Fitting a Minibinder to Csx3

The binder covers a patch of the CRISPR-associated protein Csx3 that is made mostly of loops, with a short stretch of helix. Acidic and basic side chains mingle there with valines and histidines. Every structure and binding outcome described here comes from computation, not measurement.

The target sequence is: MSNIEFKINEKEDITVLEFVLPSGVINPENLKEIEPPDAVKSKFSNKLVVISGRGPIWLYCYLTHFYHVCKAIAVFDPRLQAAVVVQTHDDSHKNGDLIPIE

The starting design, a helical minibinder of 92 residues, is: SIRRVIGELVDEVLREYERGNADMEKLVRKVADTMDRNGYEDEDIDRIMDALAEDYELIEDKDAKYFVAEVFVRATDRLEKILRERRAAAAQ

A model of the two together, with the target as the first chain:
């Protein structure tokens, strides 16, 4: 069983990349083994990708770097019920924008 | 065809990257301008990225893959901006 599972959910102009830790825990050593979906192969590199899941801060840092090629990156914050844009190549978004996610 | 044009652009970007002096901004402008010259529109962007994906998977060098992907993502963004500005000017 993998330490992390990824699900891709396409919504209108955004792609939600959900991750799940089956055991609820992931260790830094596991970074060598995880295989996040490639954005170009999975056809979401030209979209805003929303990263969502319960995980440690360093995993989010890793995933955000992994997806730096994407048009824009946002991170879902359940307290805000929205994704926060943290990186963008696209003039239609700014860092700090809130993208409501249902 | 979009596939042939995009394949040629991927090859060019890779050659510039492999020479060790690739200029990201220059390549982004060149790729976007080539797309514009070929008459590609907003609705073609998904097909452009599909064509990229076919050649992209053949690149073994991880850093080269990231470089090519970034060039194309930024170029399609630039194309959208060019088209948007052109439409705004025509509406005046």

The binder meets Csx3 through helices 3 and 4. Each step makes one swap in the incumbent, the best design so far, and only a swap that improves on it is carried forward.

Step 1 is Val73Ala, in helix 4, where the valine rests against Ser45 and Lys71 of the target. For the binder carrying alanine, predicted association is disfavored relative to the incumbent. The variant has no reliable bound arrangement, suggesting that the two lost methyl groups supply packing that helps seat the helix.

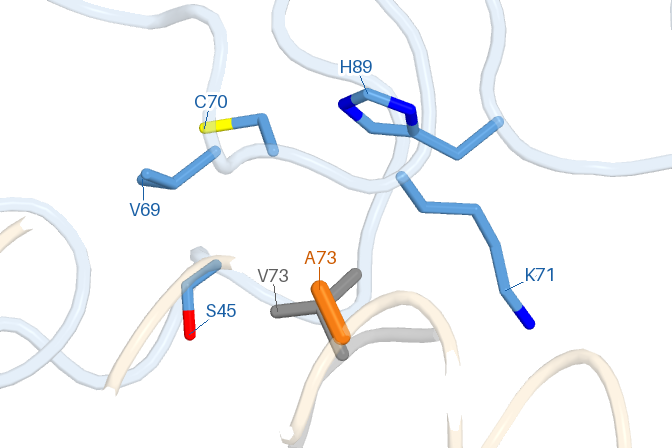
Val73Ala beside target Ser45, Val69, Cys70, Lys71 and His89, with the old side chain in gray, the new one in orange and target residues in blue. These views use one predicted model apiece and draw its polar contacts as dashes; the discussion ignores those that don't recur across predictions.

Step 2, Arg74Thr, replaces the neighboring arginine, which lies against target His89. Relative to the incumbent, the swap makes the modelled interaction weaker. Again the binder cannot be placed with confidence; threonine is probably too short to reach the histidine ring.

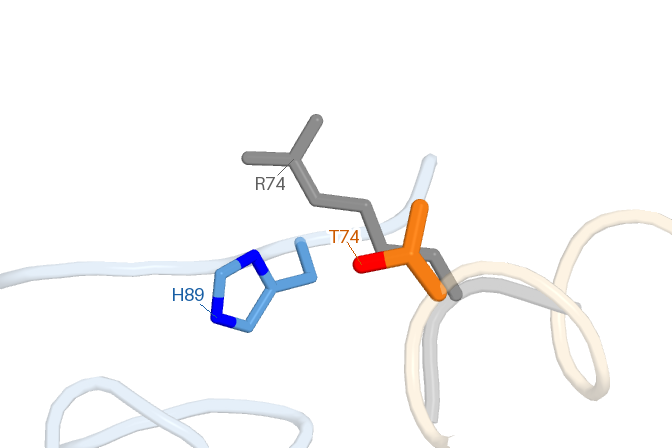
Arg74Thr beside target His89.

Step 3, Asp77Phe, changes a helix 4 aspartate that sits near another negative charge, target Asp90. In short, binding is likely unchanged in the prediction. Phenylalanine touches target Cys70, Lys71 and His89, but binder Tyr66, Ala69 and Val73 lose their respective contacts with target His68, Val69 and Lys71. The large ring may give up as much along the helix as it gains locally.

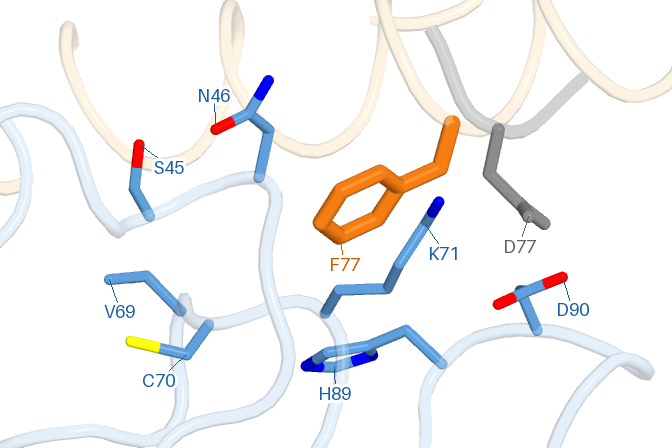
Asp77Phe among target residues including Cys70, Lys71, His89 and Asp90.

Step 4 is Ala88Glu, near the end of helix 4, where alanine has no lasting contact with Csx3. Computed target engagement is comparable to the incumbent's. Glutamate finds no partner either, presumably because it lies beyond the interface.

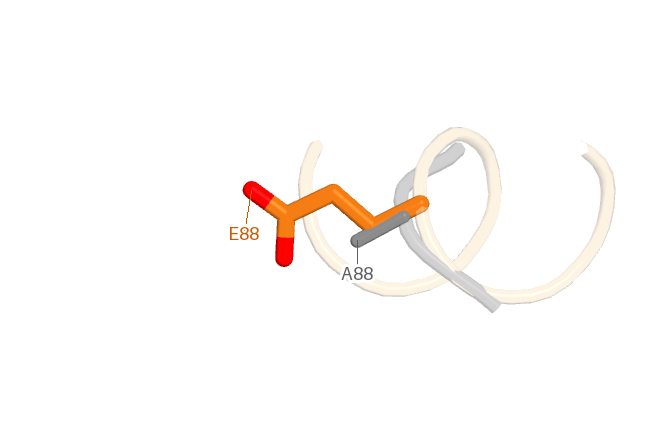
Ala88Glu, with no target residue near enough to draw.

Step 5, Tyr66Asp, replaces a helix 4 ring that leans on target His68 and Val69. Bearing aspartate, the binder is predicted to bind far more strongly, and it becomes the incumbent. Aspartate touches the same residues, so the contacts alone do not explain the gain. A small acidic group may simply suit the histidine's surroundings better than a bulky ring.

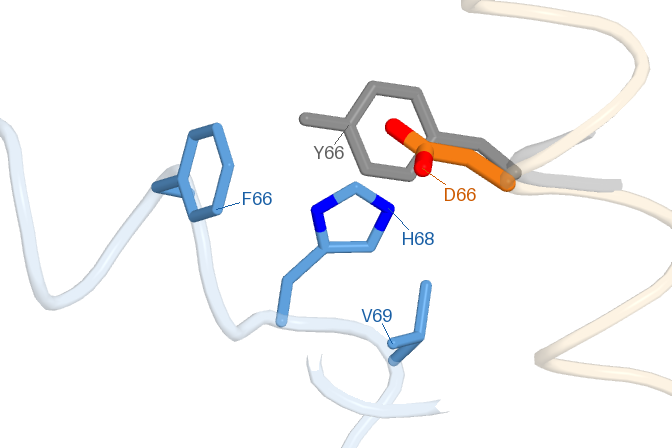
Tyr66Asp beside target Phe66, His68 and Val69.

Step 6 is Leu52Phe, in helix 3, where leucine meets target Val40. The swap yields a binder expected to grip the target more firmly, and Phe52 joins Asp66 in the incumbent. Phenylalanine keeps the Val40 contact, while binder Asp66 loses touch with target Val69. The broader nonpolar face plausibly shields Val40 from water more completely.

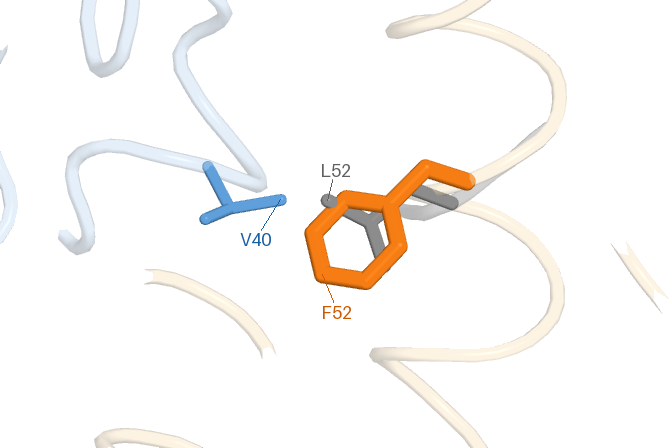
Leu52Phe beside target Val40.

Step 7, Glu57Ile, changes a helix 3 glutamate that lies against target Lys41 and near the like charge of target Asp38. With isoleucine, predicted association is heavily disfavored relative to the incumbent. No dependable complex emerges. Any repulsion from Asp38 seems to be outweighed by the value of a polar, negative side chain beside the lysine.

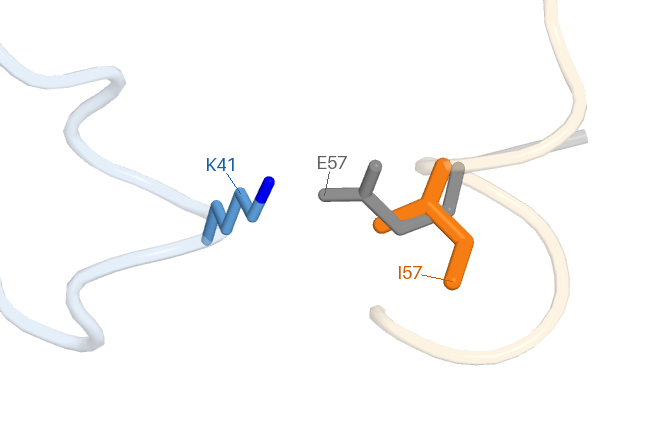
Glu57Ile, drawn on the incumbent's pose, beside target Lys41.

Step 8 is Val28Ile, at a helix 2 position that does not engage the target. The swap makes the computed interaction neither stronger nor weaker. Isoleucine also stays clear of Csx3, and although binder Glu70 loses a contact with target His89, that loss appears to cost little.

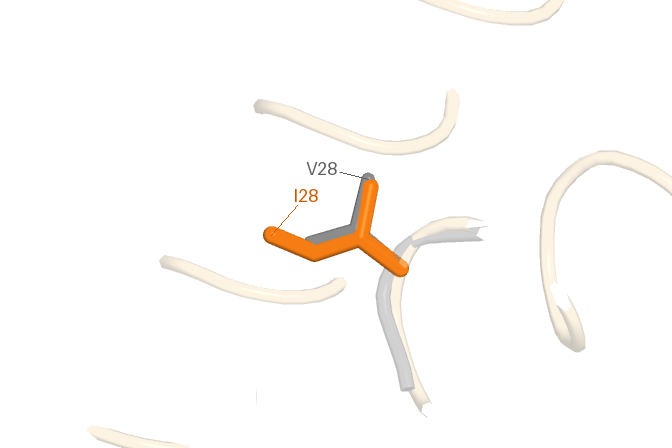
Val28Ile, with no target residue in drawing range.

Step 9, Glu80Leu, replaces a helix 4 glutamate that forms a salt bridge with target Lys71 but also lies near target Asp90. The prediction, in brief, is little or no change. Leucine makes no persistent target contact, and binder Asp66 regains target Val69. Losing an attraction and a repulsion together may leave the balance about even.

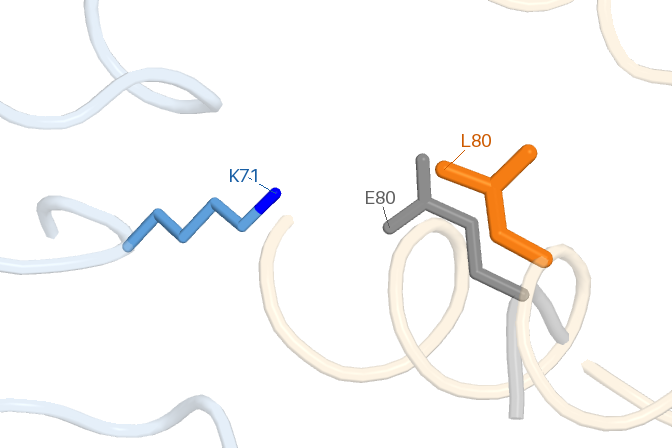
Glu80Leu beside target Lys71.

Step 10, Glu57Asp, shortens the glutamate that touches target Lys41 near target Asp38. Modelled engagement remains comparable to the incumbent's. Aspartate still touches Lys41 and forms a salt bridge with it, while binder Asp77 stops resting on target Asp90. Read alongside the isoleucine result, this suggests that charge or polarity matters more than length at position 57.

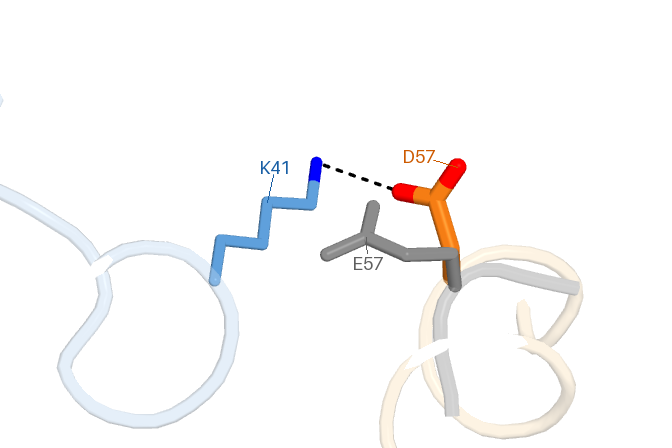
Glu57Asp beside target Lys41.

Step 11 is Met49Leu, in helix 3, where methionine lies against target Asn46. With leucine in place, the binder is predicted to bind less strongly. The Asn46 contact survives, but binder Val73 loses its packing against target Lys71, as does binder Asp77 against target Asp90. A branched side chain may fit less readily than flexible methionine, disturbing how the neighboring helix sits.

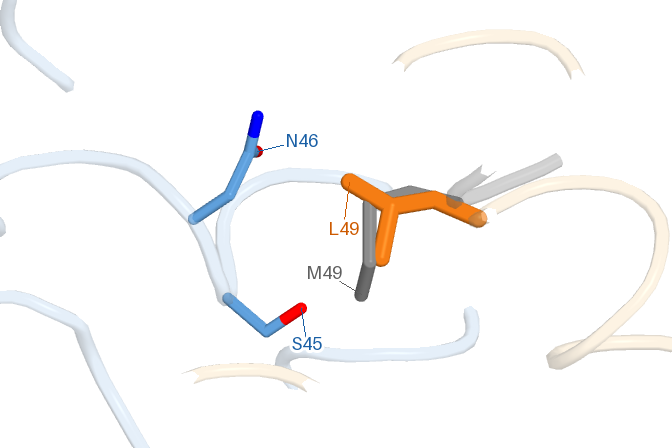
Met49Leu beside target Ser45 and Asn46.

Step 12, Asp77Val, changes the aspartate that now touches target Lys71 and the like-charged Asp90. The swap yields a binder computed to grip far more firmly, and Val77 enters the incumbent. Valine keeps both contacts without the charge, and binder Asp66 gains a hydrogen bond to target His68. Relief of repulsion is a likely contributor, yet phenylalanine also removes the charge and brings no gain. Compact size therefore seems to matter too, although the phenylalanine swap belongs to an earlier incumbent.

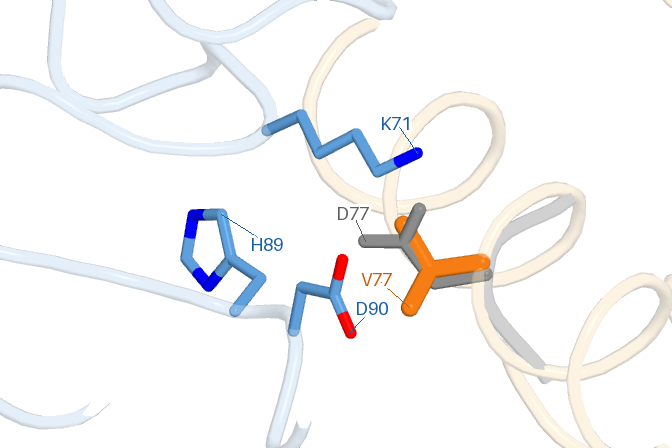
Asp77Val beside target Lys71, His89 and Asp90.

Step 13 is Arg15Ser, in helix 1, where arginine has no regular partner on Csx3. For the serine variant, predicted association is on par with the incumbent. Serine has no partner either, so the lost positive charge appears unimportant to the interface.

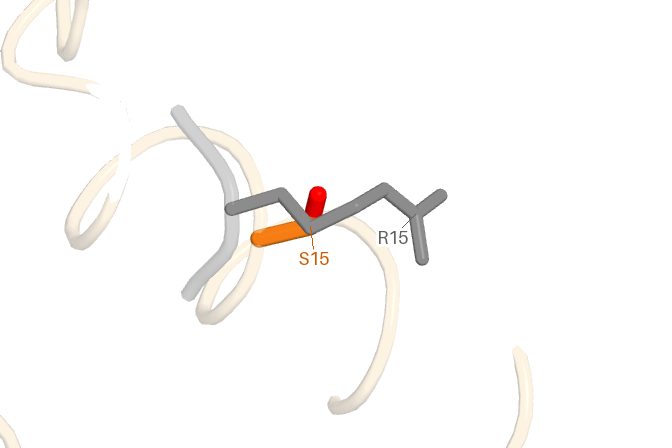
Arg15Ser, with no target residue close enough to show.

Step 14, Glu41Thr, alters a binder loop residue that stands apart from the target. The swap leaves the modelled interaction about as strong as before. Threonine likewise stays out of contact, which probably accounts for the indifference.

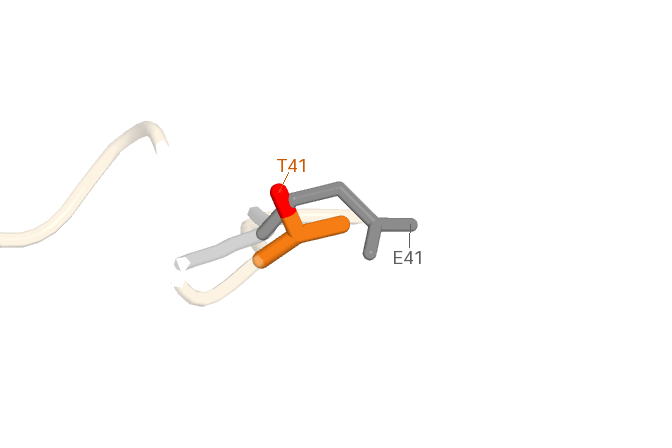
Glu41Thr, with no target residue near enough to include.

Step 15, Ile6Val, trims a helix 1 side chain that makes no sustained target contact. The short version is that no change in binding is expected. Valine is also away from the interface, and the binder seems to tolerate the missing carbon.

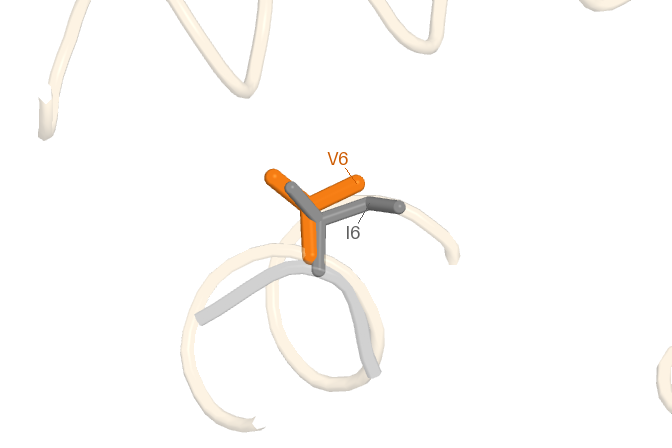
Ile6Val, with no target residue within drawing distance.

Step 16 is Ala51Ile, at a helix 3 alanine that has no stable contact with Csx3, although its immediate neighbors do. Predicted engagement is comparable to the incumbent's. The larger isoleucine gains no contact. Successive residues in a helix point about 100 degrees apart, so this one probably faces away from the target.

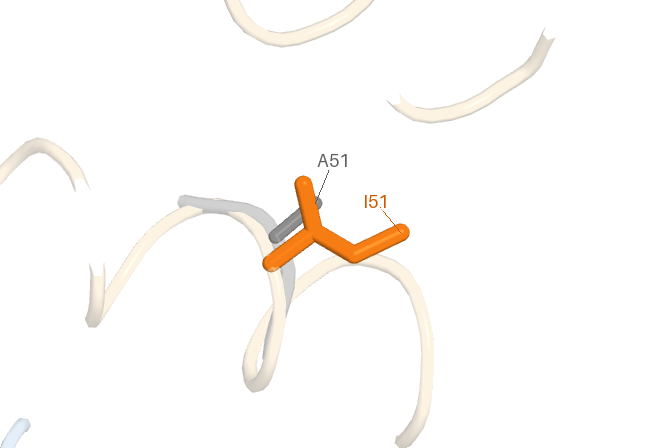
Ala51Ile, with no target residue close enough to appear.

Step 17, Lys81Arg, replaces a helix 4 lysine that forms a salt bridge with target Asp91. Bearing arginine, the binder binds with essentially unchanged predicted strength. The salt bridge persists, suggesting that either positive group serves.

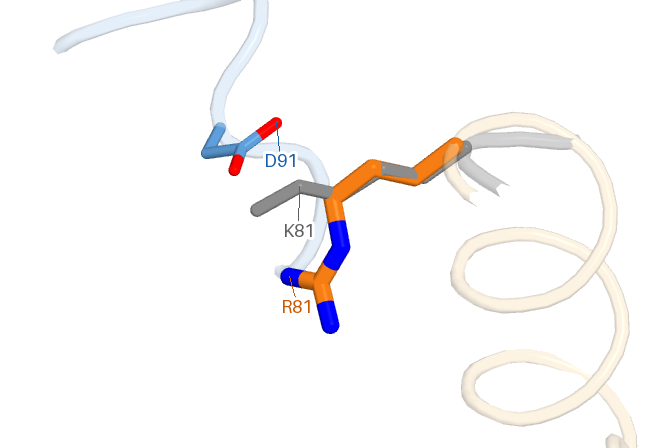
Lys81Arg beside target Asp91.

The best design overall carries Leu52Phe, Tyr66Asp and Asp77Val. It is predicted to bind far better than the starting design, and its interface is modelled with confidence.

Its sequence is: SIRRVIGELVDEVLREYERGNADMEKLVRKVADTMDRNGYEDEDIDRIMDAFAEDYELIEDKDAKDFVAEVFVRATVRLEKILRERRAAAAQ

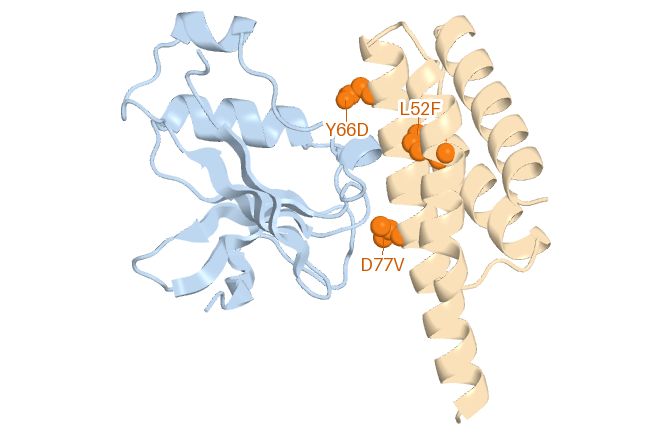
The whole final complex, with Csx3 in pale blue, the binder in pale orange and the side chains of Phe52, Asp66 and Val77 as orange spheres.

The predictions favor a binder that meets Csx3 with closely fitted side chains on helices 3 and 4. On helix 4, they favor a small acidic residue at 66 to hydrogen-bond with target His68, and a compact, uncharged one at 77 against target Lys71 and Asp90. They also favor keeping valine's bulk at 73, against target Ser45 and Lys71, and arginine's reach at 74, toward target His89. Lysine or arginine suits position 81 opposite target Asp91, while the salt bridge from position 80 appears dispensable.

On helix 3, the predictions favor flexible methionine at 49 against target Asn46, an aromatic ring at 52 over target Val40, and either acidic residue at 57 beside target Lys41. The modelled interface also pairs binder Asp50 with target Lys43, Tyr56 with target Asp38 and Val40, Ala69 with target Val69, and Glu70 with target His68, though no swap tests those positions.

The choices to avoid, by these predictions, are alanine at 73, threonine at 74, leucine at 49, a nonpolar residue such as isoleucine at 57, tyrosine at 66, and either a negative charge or a bulky ring at 77. The swaps away from the interface, at 6, 15, 28, 41, 51 and 88, leave expected binding about where it stands.